# A nanobody interface with a DUF1934 domain-containing protein

The target is a DUF1934 domain-containing protein from an unclassified Ligilactobacillus.

Target sequence: MAERGIPVNIHIETRHWQDGERDDLTQDVTGHYVQMGDTLYLRYDEQLDNQPPAVVTMRIKADGTVRLSRNHEELQMKLFFAANQRVEATYRTPYGLIPIDTETTNLNVAVNRTPLMGTVAIDYRLYTDGQPLGKYQIRLHFNA

Starting nanobody: EVQLVESGGGLVQAGGSLRLSCVASGIRLGGNIEAWYRQPPGNERDWVATIFVTHTYYADSVKGRFTVSRDNAKNTLYLQMNSLEPEDTATYYCWDVNRRIWGQGTLVTVSS

This is the structural model for those sequences.
């Protein structure tokens, strides 16, 4: 039996605001969905121009928290989202481990198992040493 | 088009100073990890220094002599090189770690 879970189509919109500028990314990819107990896993490759893809894993726990791991080459970002909380996260780089604070301002997940489909909406801000890195939005939709 | 363009290299006497610049176009440097590397003649590229927001990191061989900084308004990365030694002779490159883009390089020659 395959360990990768159920294949799903994923539509992802991300938005980033910093210093009066806005960057948007929209992608449609194929990923995999796994349910393990009361934890949901969604895994997909983020496509990048002329580069190996970044591997993204989103873990959604029953308590409403979400962990997002993004691995691209030697960069590993691990973010922790909890509604209306500011939580320490990590950014692993070839130069060192950098603390990143994540402030979640909106966190909504809706999943239907039959038929398999769902949405994830996350609004958050990032900081390092009290310095803002910007405001971010993730809007993700998936279906089998 | 995304570009990183280095400048400020040249010939300098041992003990002297130079300031290198790396101007970015087509991307914003703020929020990314930016680094300086150097390639001595006949050798591979070696890491020199890295900056991410307020975090800076240096190779042991340049600590205390080199300072990396960034001016977000000018979208420019800097490397201040003091107390230069002949062993610092190299082509210096800037590197945006997130976008994986190299600059074209600027030559620094340190004579005794």
């Amino acid at each position: 039996m395959a360990e990768r879970g159920i294949p799903v189509n994923i539509h992802i919109e991300t938005r980033h605001w910093q210093d009066g500028e806005r960057d948007d990314l929209t992608q449609d990819v194929t990923g995999h969905y796994v349910q393990m107990g009361d934890t949901l896993y969604l895994r997909y490759d983020e496509q990048l121009d002329n580069q190996p893809p970044a591997v993204v894993t989103m873990r959604i726990k029953a308590d409403g928290t979400v962990r997002l791991s993004r691995n691209h080459e030697e960069l590993q970002m691990k973010l922790f989202f909890a509604a209306n909380q500011r939580v320490e996260a990590t950014y692993r780089t070839p130069y060192g481990l950098i603390p990143i604070d994540t402030e979640t301002t909106n966190l909504n997940v809706a999943v239907n198992r039959t038929p398999l489909m769902g949405t994830v909406a996350i609004d958050y801000r990032l900081y390092t040493d009290g310095q803002p890195l910007g405001k971010y939005q993730i809007r993700l939709h998936f279906n089998a | 088009e995304v570009q990183l363009v280095e400048s400020g290299g040249g010939l300098v006497q041992a003990g002297g100073s130079l300031r290198l610049s790396c101007v970015a176009s087509g991307i914003r440097l703020g929020g990314n990890i930016e680094a300086w590397y150097r390639q001595p003649p006949g050798n591979e590229r070696d890491w020199v220094a890295t900056i991410f927001v307020t975090h800076t990191y240096y190779a042991d061989s340049v600590k205390g002599r080199f300072t990396v900084s960034r001016d977000n308004a000018k979208n420019t990365l800097y490397l201040q090189m003091n107390s230069l030694e002949p062993e610092d002779t190299a082509t210096y490159y800037c590197w945006d770690v997130n976008r994986r883009i190299w600059g074209q390089g600027t030559l620094v020659t340190v004579s005794s």

All structures and binding changes described here are computational predictions, not experimental observations.

## The CDR loops around target Glu21 and Tyr95

The first variant makes Arg28Thr and Arg99Ser in the binder (numbering is sequential along each chain). Arg28 lies against target Glu21, while Arg99 grazes target Gln51. Relative to the start, the pair is predicted to strongly disfavor complex formation. No reliable pose emerges. Losing a positive charge beside the glutamate may matter, but the two effects cannot be separated.

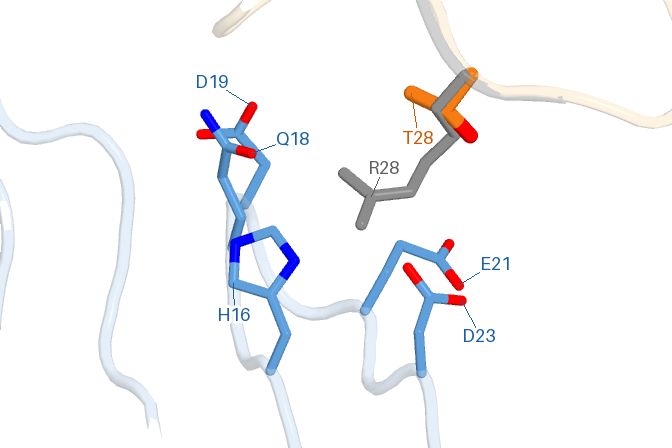
Arg28Thr overlaid on the earlier pose, with the old side chain gray, the new one orange, and target Gln18, Asp19 and Glu21 blue. Throughout, dashed lines are the polar contacts of just the one model drawn; the text goes by what most predictions agree on, which may be fewer bonds.

Next come Ile33Thr and Thr54Ile. Binder Ile33 rests on target Tyr91, Thr93 and Tyr95, and binder Thr54 hydrogen-bonds to target Asp129. The predicted binding verdict is much worse, with no dependable placement. A smaller, more polar residue at 33 probably suits the aromatic rings poorly, though the change at 54 may contribute.

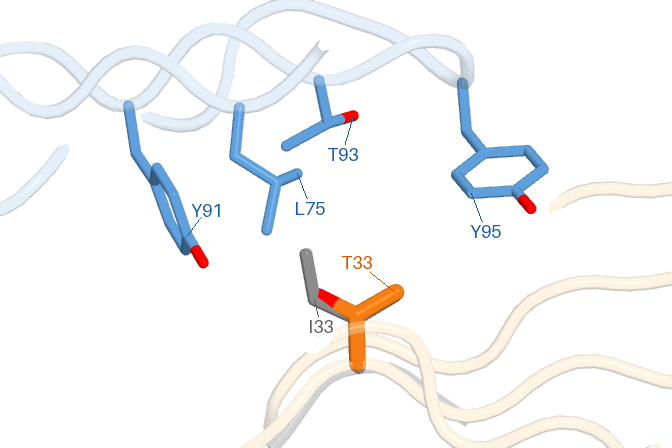
Ile33Thr on the earlier pose, with target Leu75, Tyr91, Thr93 and Tyr95.

Tyr57His and Val97Thr alter binder residues that both touch target Tyr95, with Val97 also reaching target Leu75. Once they are made, the modelled interaction is severely undermined. The pose is uncertain, so neither mutation can be blamed alone. The start remains the best design so far.

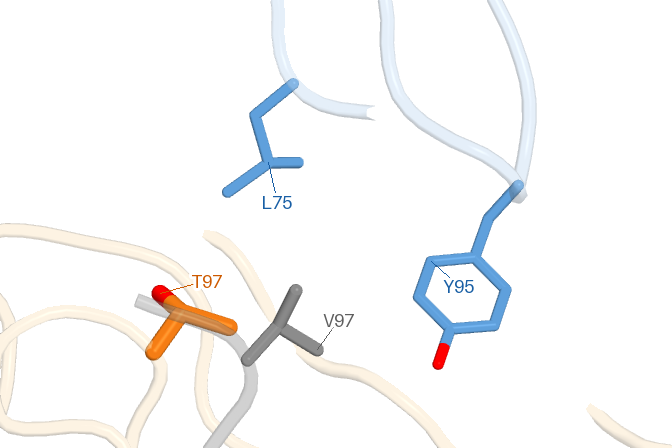
Val97Thr beside target Leu75 and Tyr95.

## Target Gln18, Asp19 and the aromatic patch

Gly30Arg adds a side chain where the binder only brushes target Gln18, and Tyr57Lys replaces the ring lying on target Tyr95. When both are introduced, predicted binding improves, making this the best design so far.

Binder Arg30 lies along target Gln18, forms a salt bridge with target Asp19 and hydrogen-bonds to the backbone of target Pro132. Binder Lys57 bonds to the backbone of target Tyr95. These long, positive donors plausibly outweigh the bond lost between binder Thr54 and target Asp129.

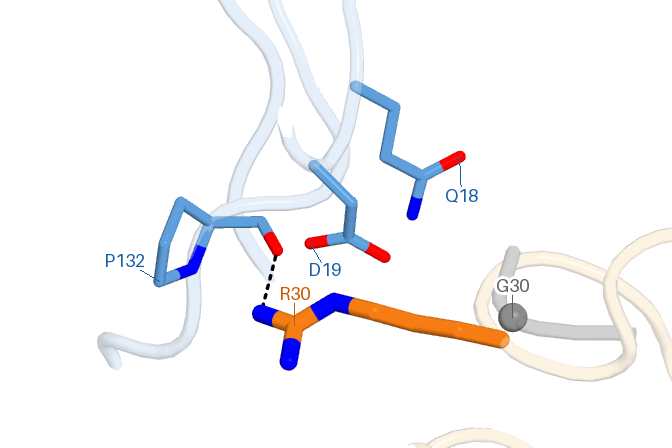
Gly30Arg with target Gln18, Asp19 and Pro132.

On this new background, Ile33Ser shortens the side chain covering target Tyr91, Thr93 and Tyr95, while Thr50Ile enlarges another that meets Tyr95. The model suggests that they strongly disfavor complex formation, and it finds no convincing pose. As with Ile33Thr, lost nonpolar surface is a reasonable suspect.

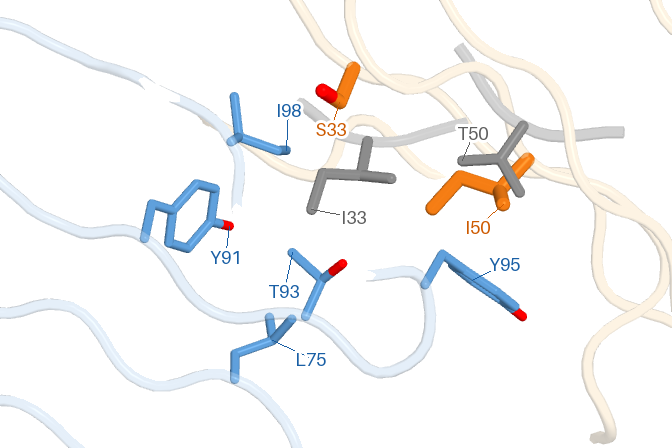
Ile33Ser and Thr50Ile with target Tyr91, Thr93, Tyr95 and Ile98.

Phe52Tyr adds a hydroxyl to a ring seated among target Tyr91, Ile98 and Leu133. Its partner, Val97Trp, adds bulk at target Leu75 and Tyr95. The computed verdict is far worse binding, without a settled pose. Burying the hydroxyl or crowding in the indole could each be costly.

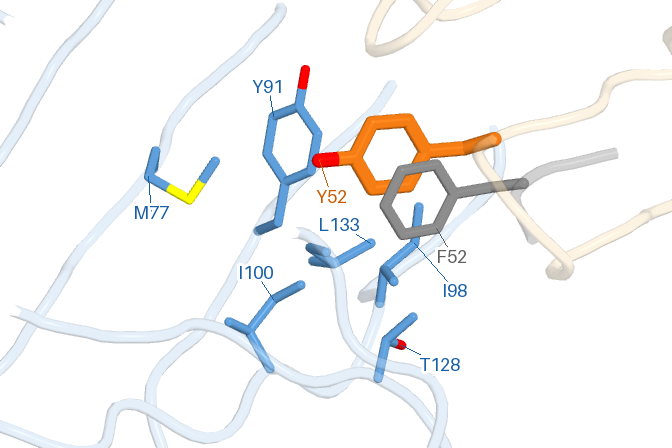
Phe52Tyr among target Tyr91, Ile98, Ile100 and Leu133.

## CDR2 and the target segment from Thr128 to Leu133

Thr50Leu and Val53Asn change a contact with target Tyr95 and one with target Thr128 and Gln131, respectively. Once they are made, the predicted interaction is about preserved, and they are not carried forward.

Binder Leu50 still meets target Tyr95. Binder Asn53 hydrogen-bonds to target Gln18 and Thr128 and to the target backbone at Gln131 and Pro132. However, binder His55 loses target Thr128 and binder Ile33 loses target Tyr95, so gains and losses may cancel.

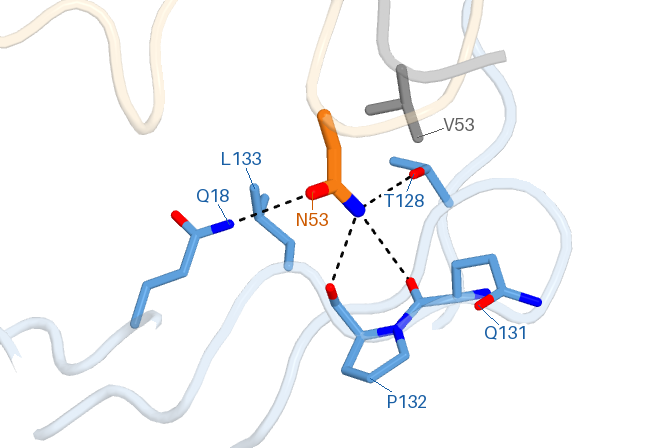
Val53Asn with target Gln18, Thr128, Gln131 and Pro132.

The next variant pairs Ala35Pro with Thr54Asn. Binder Ala35 skims target Tyr95, and binder Thr54 now leans on target Gln131. With these introduced, predicted binding is greatly weakened. Pro35 sits against the tyrosine and Asn54 keeps the glutamine, so the contacts do not explain the result. Proline may strain the nanobody's own strand.

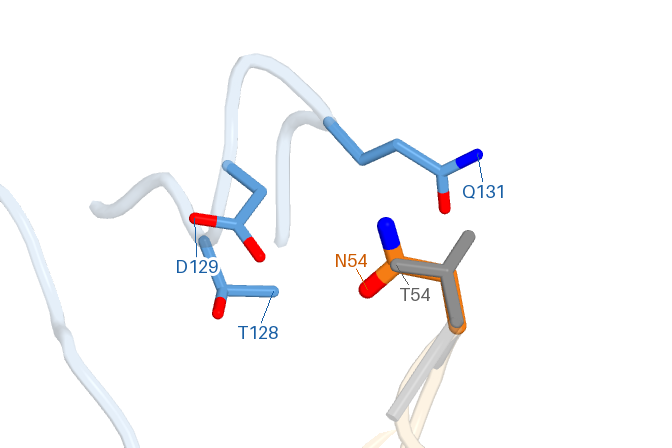
Thr54Asn near target Thr128, Asp129 and Gln131.

## CDR3 at target Gln51, CDR1 at target Gln18

Val97Leu lengthens the side chain against target Leu75 and Tyr95, while Arg99Phe replaces one that hardly reaches target Gln51. Relative to the best design so far, they are predicted to strongly disfavor complex formation. No trustworthy pose results, leaving open whether leucine's shape or the lost charge is responsible.

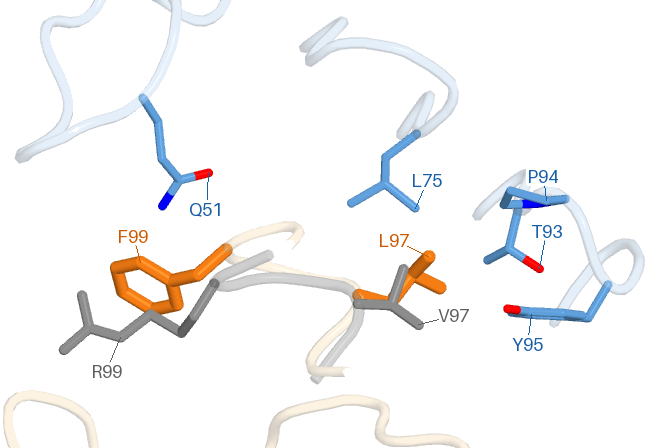
Val97Leu and Arg99Phe with target Gln51, Leu75 and Tyr95.

Arg30Glu reverses the charge facing target Gln18, Asp19 and Pro132, and Ala35Ser alters a marginal contact with target Tyr95. The predicted verdict is much worse binding, with no well-defined complex. Repulsion between binder Glu30 and target Asp19 is a likely cause, though the serine is not tested alone.

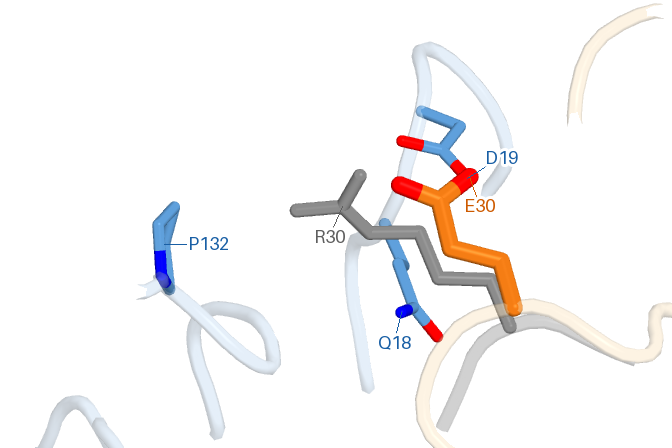
Arg30Glu on the earlier pose, with target Gln18, Asp19 and Pro132.

Gly31Asn builds out from a faint contact with target Gln18, while Thr54Ala trims the residue touching target Gln131. Once both are made, the modelled interaction is strengthened, and this becomes the best design so far.

Binder Asn31 hydrogen-bonds to target Gln18 and the backbone of target Leu133, and also rests against that leucine. Binder Ala54 has no lasting contact, which suggests that the new amide supplies the gain, although neither mutation is isolated.

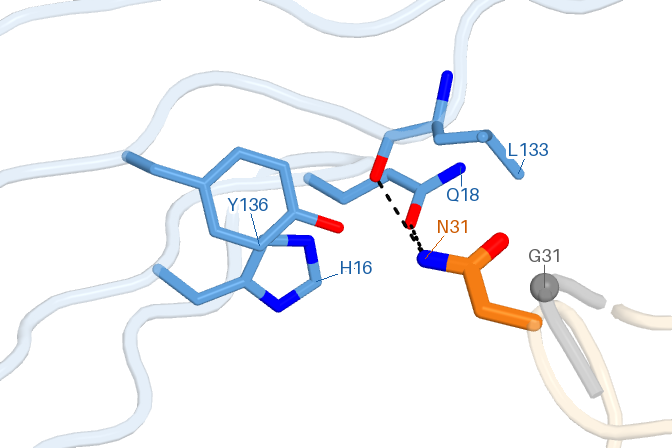
Gly31Asn with target His16, Gln18, Leu133 and Tyr136.

## The target's Tyr95 loop and the polar edges

His55Tyr replaces a residue that touches target Ile98 and hydrogen-bonds to target Thr128 and Asp129. Arg99Asn changes one with a backbone hydrogen bond to target Gln51. When they are introduced, predicted binding is essentially unchanged, and the pair is set aside.

Binder Tyr55 keeps target Ile98 but bonds to the backbone of target Tyr95 instead, while binder Asn99 only grazes target Gln51. Both changes could be neutral, or one could offset the other.

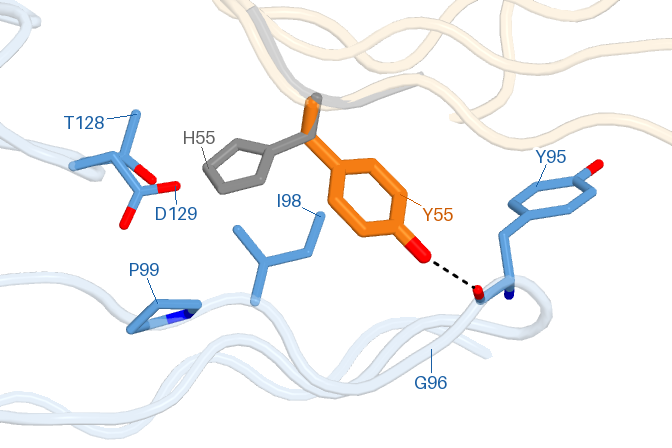
His55Tyr with target Tyr95, Ile98, Thr128 and Asp129.

Phe52Met removes the ring from among target Tyr91, Ile98, Ile100, Thr128 and Leu133, and Arg100Thr shortens the side chain along target Gln51 and Glu73. Together they are computed to strongly disfavor complex formation. The binder has no clear placement, perhaps because it loses both a rigid nonpolar surface and a charge near the glutamate.

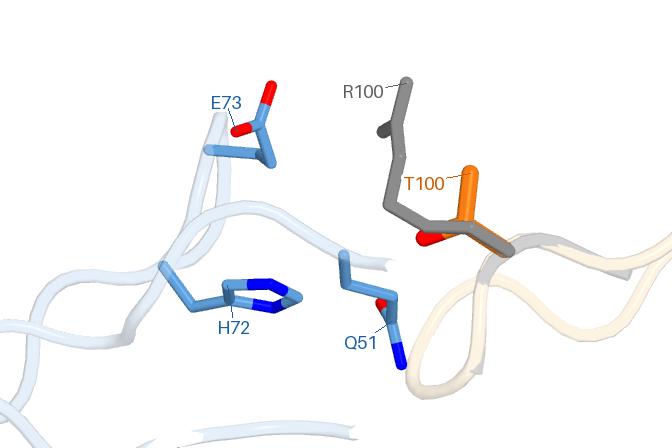
Arg100Thr on the earlier pose, with target Gln51, His72 and Glu73.

Ile33Leu reshapes the contact with target Tyr91, Thr93 and Tyr95, and Val97Thr revisits the one with target Leu75 and Tyr95. The predicted binding verdict is steady, and neither is kept.

Binder Leu33 gives up target Tyr91, and binder Thr97 retains only target Leu75. Leucine probably preserves enough nonpolar bulk. Since threonine is tolerated here, suspicion for the earlier Tyr57His and Val97Thr result shifts toward the histidine.

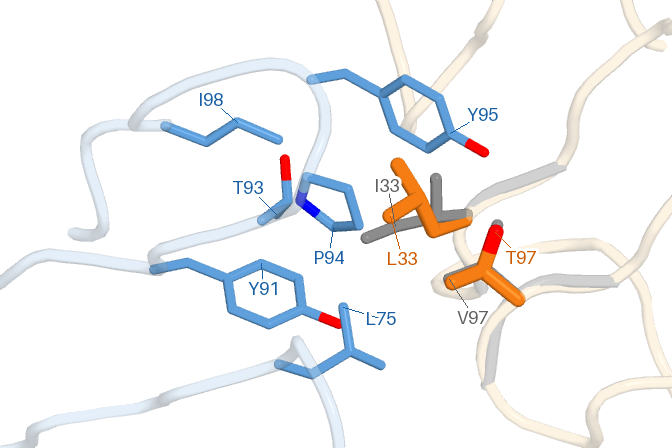
Ile33Leu and Val97Thr with target Leu75, Tyr91, Thr93 and Tyr95.

His55Tyr returns with Val97Glu, replacing the histidine at target Ile98, Thr128 and Asp129 and the valine at target Leu75 and Tyr95. Once they are made, the predicted interaction is strengthened, giving a new best design so far.

Binder Tyr55 repeats its earlier contacts. Binder Glu97 lies against target Leu75, Pro94 and Tyr95 and hydrogen-bonds to that tyrosine. Its methylenes seem to stand in for valine while its carboxylate adds a polar contact. This may explain the gain, but unlike the earlier Tyr55 variant, this one also retains binder Arg99.

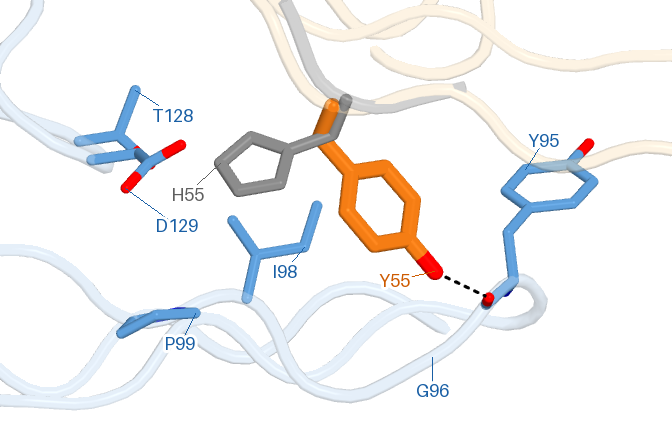
His55Tyr beside target Tyr95, Gly96 and Ile98.

Arg30Lys and Arg99Phe follow. Binder Arg30 now hydrogen-bonds to target Gln18 and forms salt bridges with target Asp19 and Glu21, and binder Arg99 has its backbone bond to target Gln51. With both introduced, predicted binding is weakened.

Binder Lys30 keeps the target Asp19 bridge, but the other bridge and both hydrogen bonds disappear. Lysine's amine probably cannot serve as many partners as arginine's broad guanidinium, though the phenylalanine may share the blame.

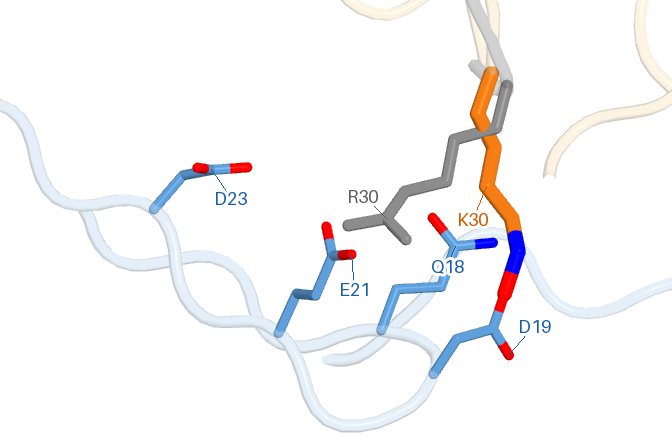
Arg30Lys with target Gln18, Asp19 and Glu21.

Tyr55Gln removes the ring that meets target Ile98 and the Tyr95 backbone, while Arg99Phe again alters the residue at target Gln51. Relative to the best design so far, they are predicted to disfavor complex formation.

Binder Gln55 bonds to target Thr128 and Asp129 but leaves target Ile98, which both histidine and tyrosine cover. Binder Phe99 keeps the backbone bond this time. Lost packing may matter, but every variant containing Arg99Phe fares worse.

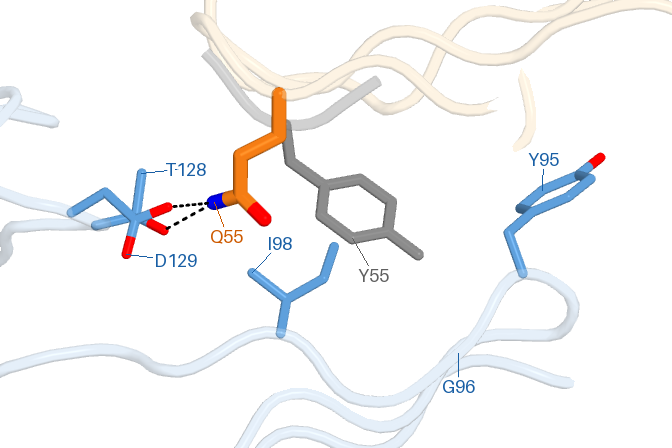
Tyr55Gln with target Tyr95, Ile98, Thr128 and Asp129.

## The whole interface

The overall best design carries Gly30Arg, Gly31Asn, Thr54Ala, His55Tyr, Tyr57Lys and Val97Glu. It is predicted to bind far better than the start, with a confidently modelled interface.

Final sequence: EVQLVESGGGLVQAGGSLRLSCVASGIRLRNNIEAWYRQPPGNERDWVATIFVAYTKYADSVKGRFTVSRDNAKNTLYLQMNSLEPEDTATYYCWDENRRIWGQGTLVTVSS

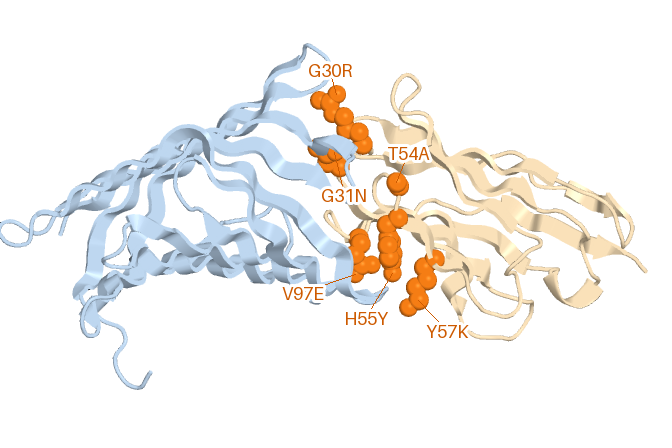
The final complex, with the target pale blue, the binder pale orange and the mutated side chains as orange spheres.

The predictions favor a binder that surrounds target Tyr95. Binder Trp47 and Thr50 supply packing, while binder Tyr37, Tyr55, Lys57 and Glu97 supply hydrogen bonds. Alongside them, the predictions favor isoleucine or leucine at binder position 33 and phenylalanine at 52, against the target's nonpolar patch. On the polar flank, they favor binder Arg30 for target Asp19 and Glu21, and binder Asn31 for target Gln18 and the Leu133 backbone. Binder position 54 can stay small, and the arginines at 28 and 100 seem worth keeping.

Because the mutations come in pairs, what to avoid is less certain. In the binder, the predictions argue against small polar residues at 33, a negative charge at 30, proline at 35, replacement of Phe52, larger hydrophobic residues at 97 and phenylalanine at 99.